Q: What surface does this nanobody cover on its target, a phage gp6-like head-tail connector protein from Paraferrimonas haliotis?

Target: MITIRALQPRLNDLSNAGMQKLMINLETVKKQVHIEDDDTEHDVLLGVYISAAKKHVADYLNRTVYWPEDIKPEESLRPEHWMDANEPCELAGLLVIAHWFANRESVVVGTITSEVPQGFKALLNPYRIINV

Starting nanobody: QVQLVESGGGLVQAGGSLRLSCAASGRTFSDYTIGWFRQAPGKEREFVAAIILSIDKTYYADSVKGRFTISRDNAKNTVYLQMNSLKPEDTAVYYCAALLLGLDIDDPEEYDYWGQGTQVTVSS

Backbone model:
Amino acid sequence: MITIRALQPRLNDLSNAGMQKLMINLETVKKQVHIEDDDTEHDVLLGVYISAAKKHVADYLNRTVYWPEDIKPEESLRPEHWMDANEPCELAGLLVIAHWFANRESVVVGTITSEVPQGFKALLNPYRIINV
Amino acid sequence: QVQLVESGGGLVQAGGSLRLSCAASGRTFSDYTIGWFRQAPGKEREFVAAIILSIDKTYYADSVKGRFTISRDNAKNTVYLQMNSLKPEDTAVYYCAALLLGLDIDDPEEYDYWGQGTQVTVSS
């Protein structure tokens, strides 16, 4: 059973309340790609796409991104430039999943991390760390 | 990279139960498919069960459906295999394995990382 933290009513520093809405989950992905909730034909593929999208977002940002379901180490042990996933991370992930799904007949799973739709970079650029 | 350590194997009478654990290290545990495989002496490694952690969906080999249940504890980075109504033919070394980007979740050749295995012996 996945532990889902309850949403907090306030936007203040209450635990992870603001980040609970950013989880990329199967229900949200199915809405994004226009599949009915009870259509399970693509569940395995979409599961892989969710994992790949999270990796792709983090790789583009050049940061460690903690999604709500991740276990975070103590702050002193976290990598430099870590961040919590935010709404742009979720939206960018959903965009790339929808892109891969629309092109799934021509996309090899091992290579899907190289192509991104328009808007992916625009959503993430404000949060990107550049190592120059 | 993820490291996997199985535990919970042992000797049990037919009809009994065991719970295997697969503890994972690494921050991205929730991005993996975790599969359980087993290998009896002289046989090829066979699929038992898998959980796709990104979507919390579980899959079972026909030979174990209704008897085995796979579950997770995110706080401990651990996947469990509850094995009930055990039979002598369930005797094998049980392995957990992790797959990040692959569709054939029942194919052991698809899995990137493997534990060392834990022996389960079911006596008559």
């Amino acid at each position: 059973m996945i532990t889902i933290r309850a949403l907090q009513p306030r936007l203040n520093d209450l635990s992870n309340a603001g980040m609970q809405k950013l989880m990329i989950n199967l229900e949200t992905v199915k809405k994004q790609v226009h599949i009915e909730d009870d259509d399970t034909e693509h569940d395995v593929l979409l599961g892989v796409y969710i994992s790949a999208a999270k990796k792709h977002v983090a790789d583009y940002l050049n940061r460690t991104v903690y999604w709500p379901e991740d276990i975070k180490p103590e702050e002193s042990l976290r990598p430099e430039h870590w961040m919590d996933a935010n709404e742009p991370c979720e939206l960018a992930g959903l965009l790339v999943i929808a892109h891969w799904f629309a092109n799934r007949e021509s996309v090899v799973v091992g290579t899907i991390t190289s192509e991104v739709p328009q808007g992916f970079k625009a959503l993430l650029n404000p949060y990107r760390i550049i190592n120059v | 990279q993820v490291q996997l350590v199985e535990s919970g194997g042992g000797l049990v009478q037919a009809g009994g139960s065991l719970r295997l654990s697969c503890a994972a290290s690494g921050r991205t545990f929730s991005d993996y498919t975790i599969g359980w495989f087993r290998q009896a002496p002289g046989k090829e490694r066979e699929f038992v069960a898998a959980i796709i952690l990104s979507i919390d969906k579980t899959y079972y080999a026909d030979s174990v459906k209704g008897r085995f249940t796979i579950s997770r504890d995110n706080a401990k980075n651990t996947v469990y295999l509850q094995m009930n109504s055990l039979k002598p033919e369930d005797t094998a070394v049980y392995y957990c394995a992790a797959l990040l980007l692959g569709l054939d979740i029942d194919d052991p050749e698809e899995y990137d990382y493997w534990g060392q295995g834990t022996q389960v012996t079911v006596s008559s």

A: Mainly a helical face from Asp43 to Lys55, hydrophobic in the middle and charged at the ends, plus nearby Leu26 and the loop from Thr64 to Ile71. Numbering is sequential along each chain, not an antibody scheme. Every structure and outcome here is predicted rather than measured.

Q: The starting design is our reference. What does changing its CDR2 residue Asp56 to Gly do?

A: It is predicted to impair binding. Neither residue holds a steady contact, and binder Lys57 even gains a salt bridge to target Asp43. The contacts don't explain the loss, though glycine may loosen the loop.

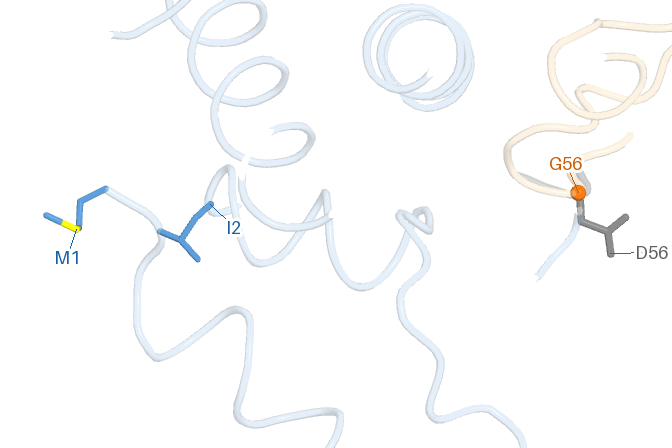
Asp56 to Gly near target Met1 and Ile2, with the old side chain gray, the new one orange and target residues blue. Here and below, any dashes link polar atoms that lie close in one sampled model; some don't hold up in repeat predictions, and the text doesn't count them.

Q: And Asp31 to Gly, in CDR1?

A: This candidate is a poorer predicted binder. The backbone hydrogen bond to target Ser51 survives, but the salt bridge to target Lys54 goes, probably the main cost. The pose shifts, and binder Arg27 stops resting against target Thr64.

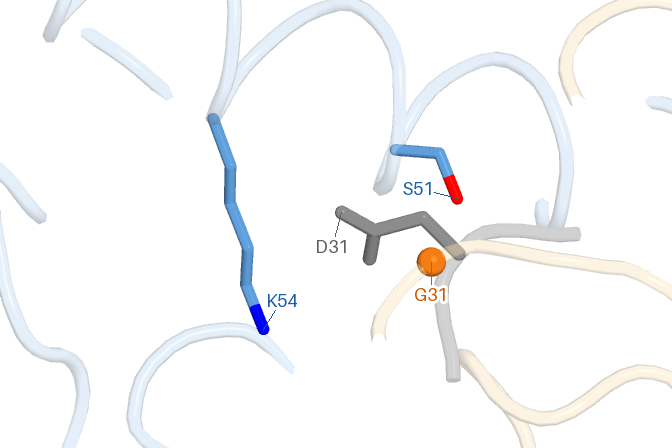
Asp31 to Gly, with target Ser51 and Lys54.

Q: What about Asp56 to Glu?

A: Predicted binding is about the same, so the reference stays. The longer acid reaches target Leu22, and binder Leu101 meets target Val48, without evident benefit.

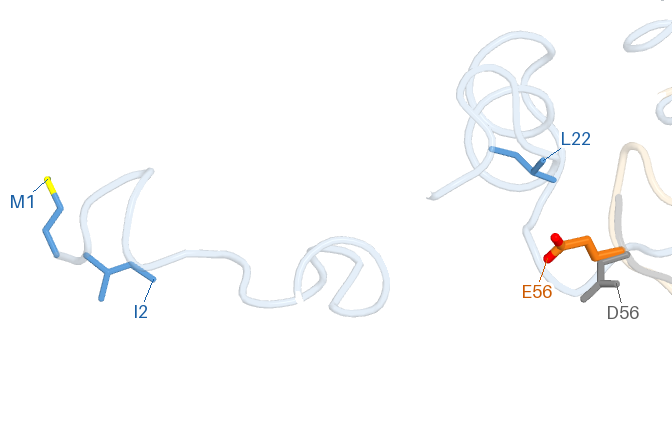
Asp56 to Glu, with target Met1, Ile2 and Leu22.

Q: How does Ile55 to Asn fare, in CDR2?

A: It is far less likely to bind, by the model. Isoleucine nestles against target Leu26, Asp43 and Gly47; with asparagine, the nanobody cannot be placed reliably. A polar amide presumably suits this largely nonpolar spot badly.

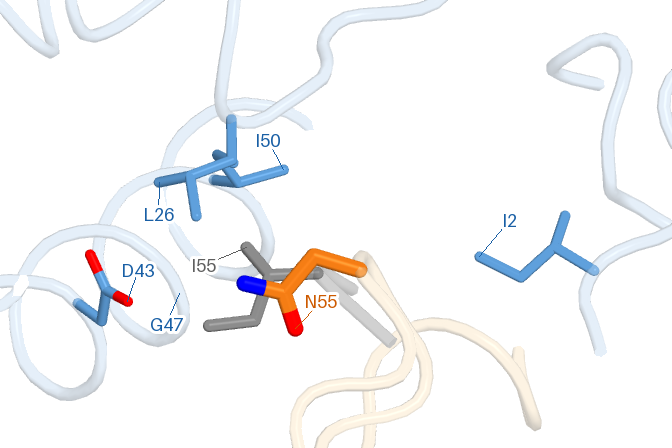
Ile55 to Asn, laid onto the reference pose, with target Leu26, Asp43 and Gly47.

Q: And Leu101 to Val, in CDR3?

A: The substitution is computed to be strongly unfavorable. Leucine lies against target Ala52, while valine, apparently too short, makes no lasting contact. Binder Leu103 also loses target Val48. New contacts from binder Asp31 to target Ser51 and binder Lys57 to target Asp43 don't compensate.

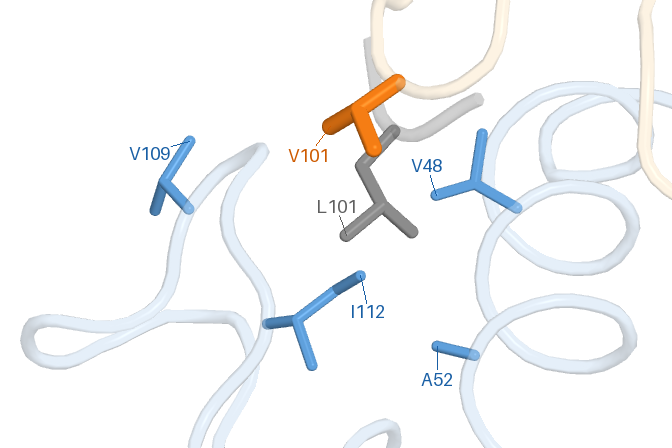
Leu101 to Val, with target Val48 and Ala52.

Q: What follows from Thr28 to Gly, in CDR1?

A: It gives a better predicted binder and becomes the reference. Neither residue steadily touches the target, but binder Leu101 now meets target Ser51. The effect is probably indirect, perhaps through how CDR1 settles.

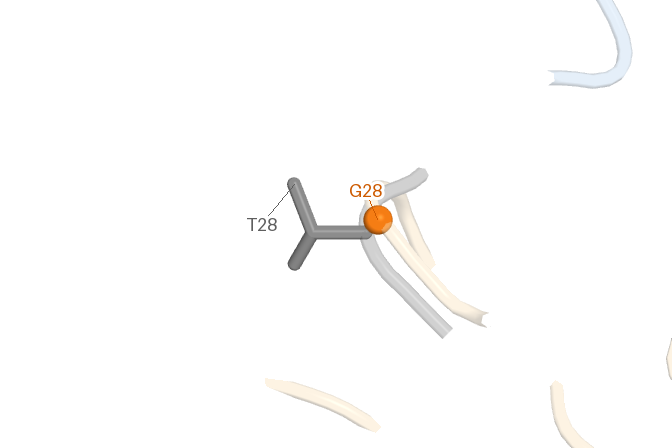
Thr28 to Gly, with no target residue close enough to draw.

Q: What about Asp31 to Thr together with Gly102 to Ser, in CDR3?

A: The pair is predicted to impair binding severely. Thr31 keeps the backbone hydrogen bond to target Ser51 but loses the salt bridge to target Lys54. Ser102 grazes target Val48, as glycine does, and also Val109. Binder Ser30 gains a hydrogen bond to target Asp70, while binder Leu101 leaves target Ser51. The missing charge is a plausible cause, but the substitutions can't be separated.

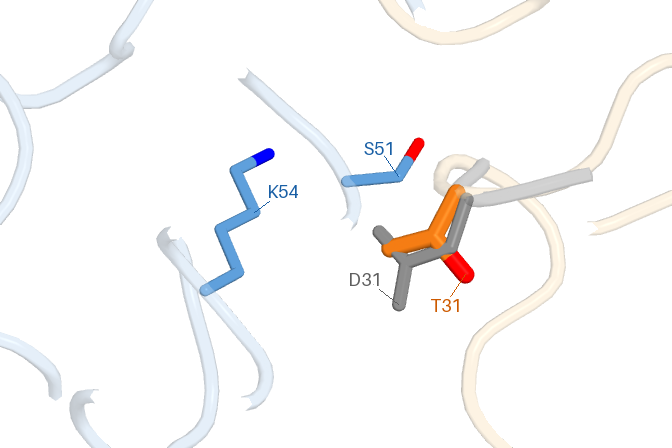
Asp31 to Thr, with target Ser51 and Lys54.

Q: And Lys57 to Arg, in CDR2, with Gly102 to Ala?

A: By the model, this candidate is much less likely to bind. Lys57 only skims target Leu26 and Asp43; arginine forms a salt bridge with Asp43 but approaches the likewise positive target Lys30. Ala102 still just brushes target Val48. Repulsion may contribute, though neither substitution is seen alone.

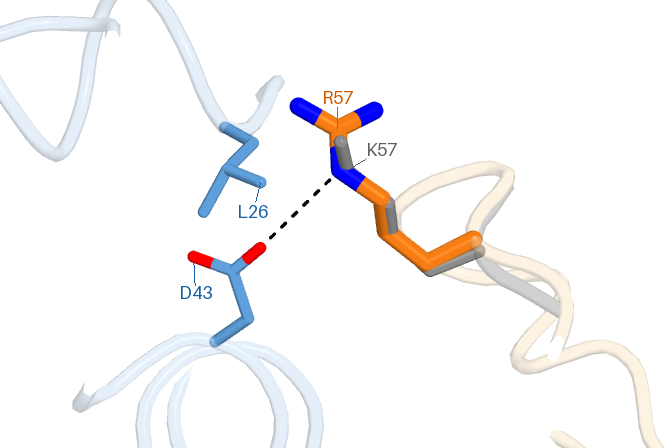
Lys57 to Arg, with target Leu26 and Asp43.

Q: What does Leu103 to Lys do, in CDR3?

A: It makes a far poorer predicted binder. Leucine covers target Val44, Leu45, Val48 and Val109; lysine abandons them for a salt bridge with target Glu41. The pose moves, and despite some new contacts, binder Asp31 loses its bridge to target Lys54 and binder Ser54 leaves target Ile50. That hydrophobic cluster seems to anchor the nanobody.

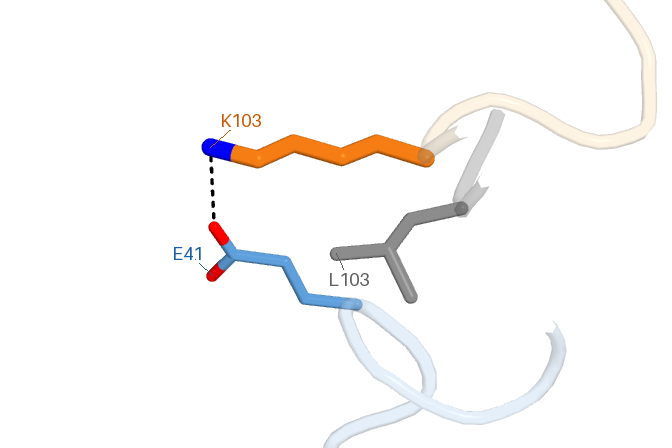
Leu103 to Lys, with the old binder laid onto the new pose beside target Glu41.

Q: How about Gly102 to Lys with Asp104 to Glu, both in CDR3?

A: Together they are computed to be favorable, and both join the reference. Lys102 only grazes target Val48, like glycine, and neither acid at 104 has a steady partner. Binder framework residue Asn77 regains its starting contact with target Ile71. These contacts explain little, and neither substitution can take the credit alone.

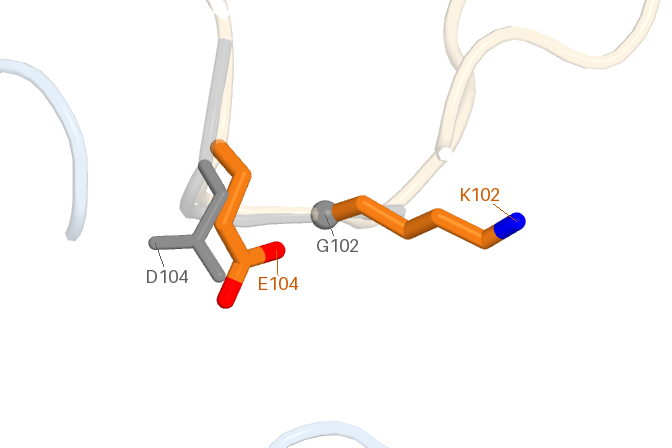
Gly102 to Lys and Asp104 to Glu, with no target residue close enough to draw.

Q: And Leu100 to Tyr, in CDR3?

A: This is predicted to improve binding and is carried into the reference. Leucine makes no lasting contact, whereas tyrosine lies against target Lys55. An aromatic ring suits lysine's long carbon stem, so the gain plausibly comes from extending the interface.

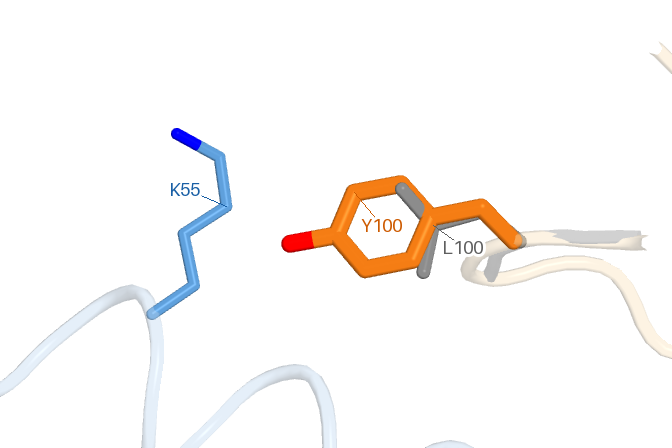
Leu100 to Tyr, with target Lys55.

Q: What about Arg27 to Glu, in CDR1, with Ser54 to Leu, in CDR2?

A: The candidate is less likely to bind, by the model. Arg27 rests on target Thr64, while glutamate only skims Thr64, Tyr66 and Pro73. Leu54 keeps target Ile50 and adds Ser51, Lys54 and Glu69, but loses serine's hydrogen bond to the Gly47 backbone. Binder Ser30 bonds to the backbone of target Glu69, binder Asp31 comes near that residue's matching charge, and binder Asn77 leaves target Ile71. Either substitution could be responsible.

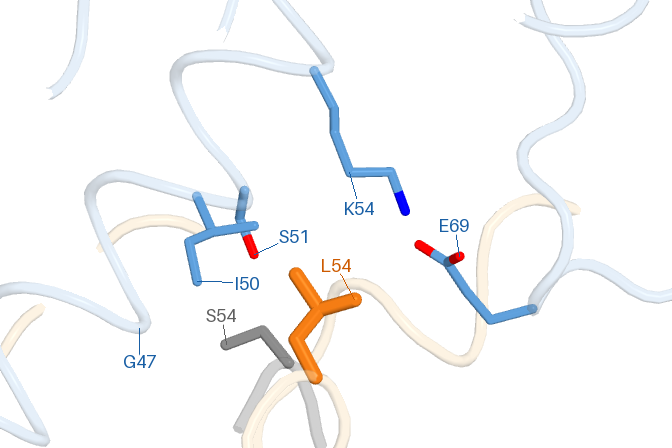
Ser54 to Leu, with target Gly47, Ile50, Ser51, Lys54 and Glu69.

Q: And Ser54 to Lys?

A: It is computed to be highly unfavorable. The lysine touches target Ile50 and Ser51 and pairs with Glu69, but gives up the Gly47 hydrogen bond and sits near the positive target Lys54. The pose shifts: binder Asp31 loses its bonds to target Ser51 and Lys54, and binder Arg27 leaves target Thr64. Bulk, repulsion and the lost hydrogen bond may all matter.

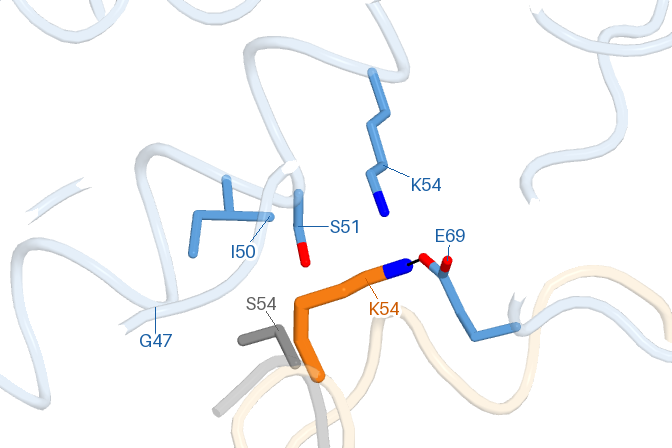
Ser54 to Lys, with target Gly47, Ile50, Ser51, Lys54 and Glu69.

Q: How does Tyr59 to Arg compare, in CDR2?

A: It is about as likely to bind, by the model, and the reference stands. Tyrosine leans on target Val44, arginine just brushes Asp43 and Val44, and binder Ser54 settles against target Gly47. The ring appears dispensable.

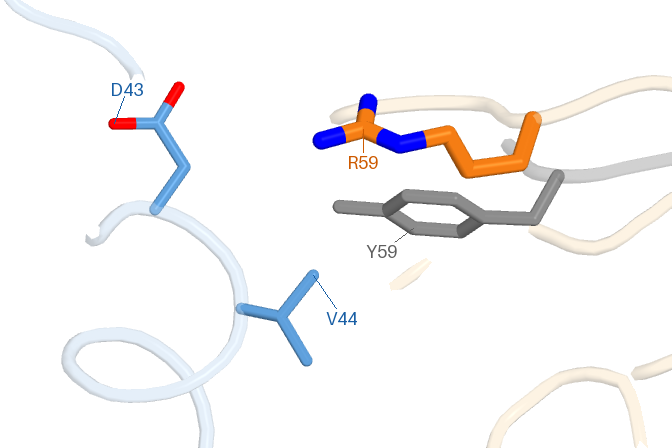
Tyr59 to Arg, with target Asp43 and Val44.

Q: And Gly28 to His?

A: The substitution is computed to be roughly neutral and is not kept. Glycine grazes target Asp70, and histidine finds no steady partner. Glycine's advantage over threonine therefore seems to involve something other than small size.

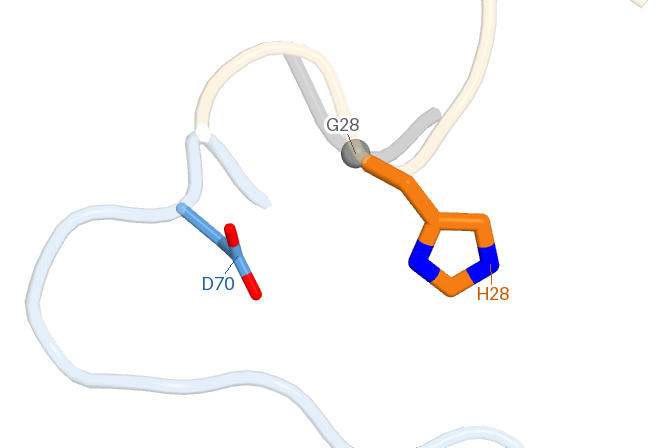
Gly28 to His, with target Asp70.

Q: Which design comes out best overall?

A: The one carrying Thr28 to Gly, Leu100 to Tyr, Gly102 to Lys and Asp104 to Glu. It is a far better predicted binder than the start, with a confidently modelled interface.

Final nanobody: QVQLVESGGGLVQAGGSLRLSCAASGRGFSDYTIGWFRQAPGKEREFVAAIILSIDKTYYADSVKGRFTISRDNAKNTVYLQMNSLKPEDTAVYYCAALYLKLEIDDPEEYDYWGQGTQVTVSS

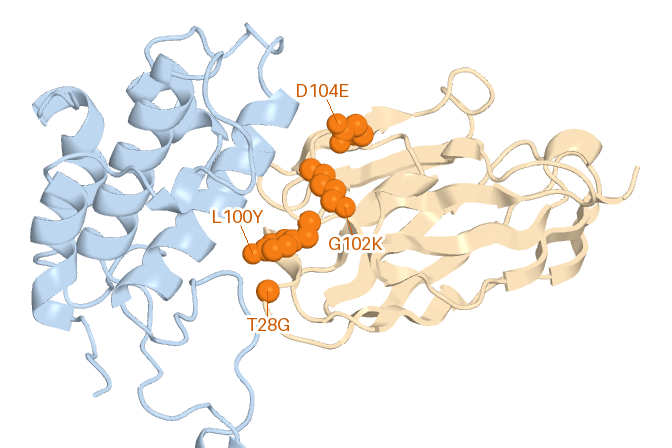
The final complex, with the target pale blue, the binder pale orange and side chains that differ from the start as orange spheres.

Q: What does this target want from a binder?

A: The predictions favor hydrophobic side chains with enough reach: binder Ile55 against target Leu26 and Gly47, Leu101 against Ser51 and Ala52, and Leu103 over Val44, Leu45 and Val48. Around these, they favor an acid at binder position 31 for target Lys54, a small hydrogen-bond donor at 54 for the Gly47 backbone, and tyrosine at 100 for target Lys55. Binder positions 28 and 59 allow some variety.

They disfavor polar or charged replacements at the hydrophobic anchors, a shorter side chain at 101, glycine at 56, and positive charge beside target Lys54. A new salt bridge is no guarantee of predicted gain, especially when it displaces existing contacts.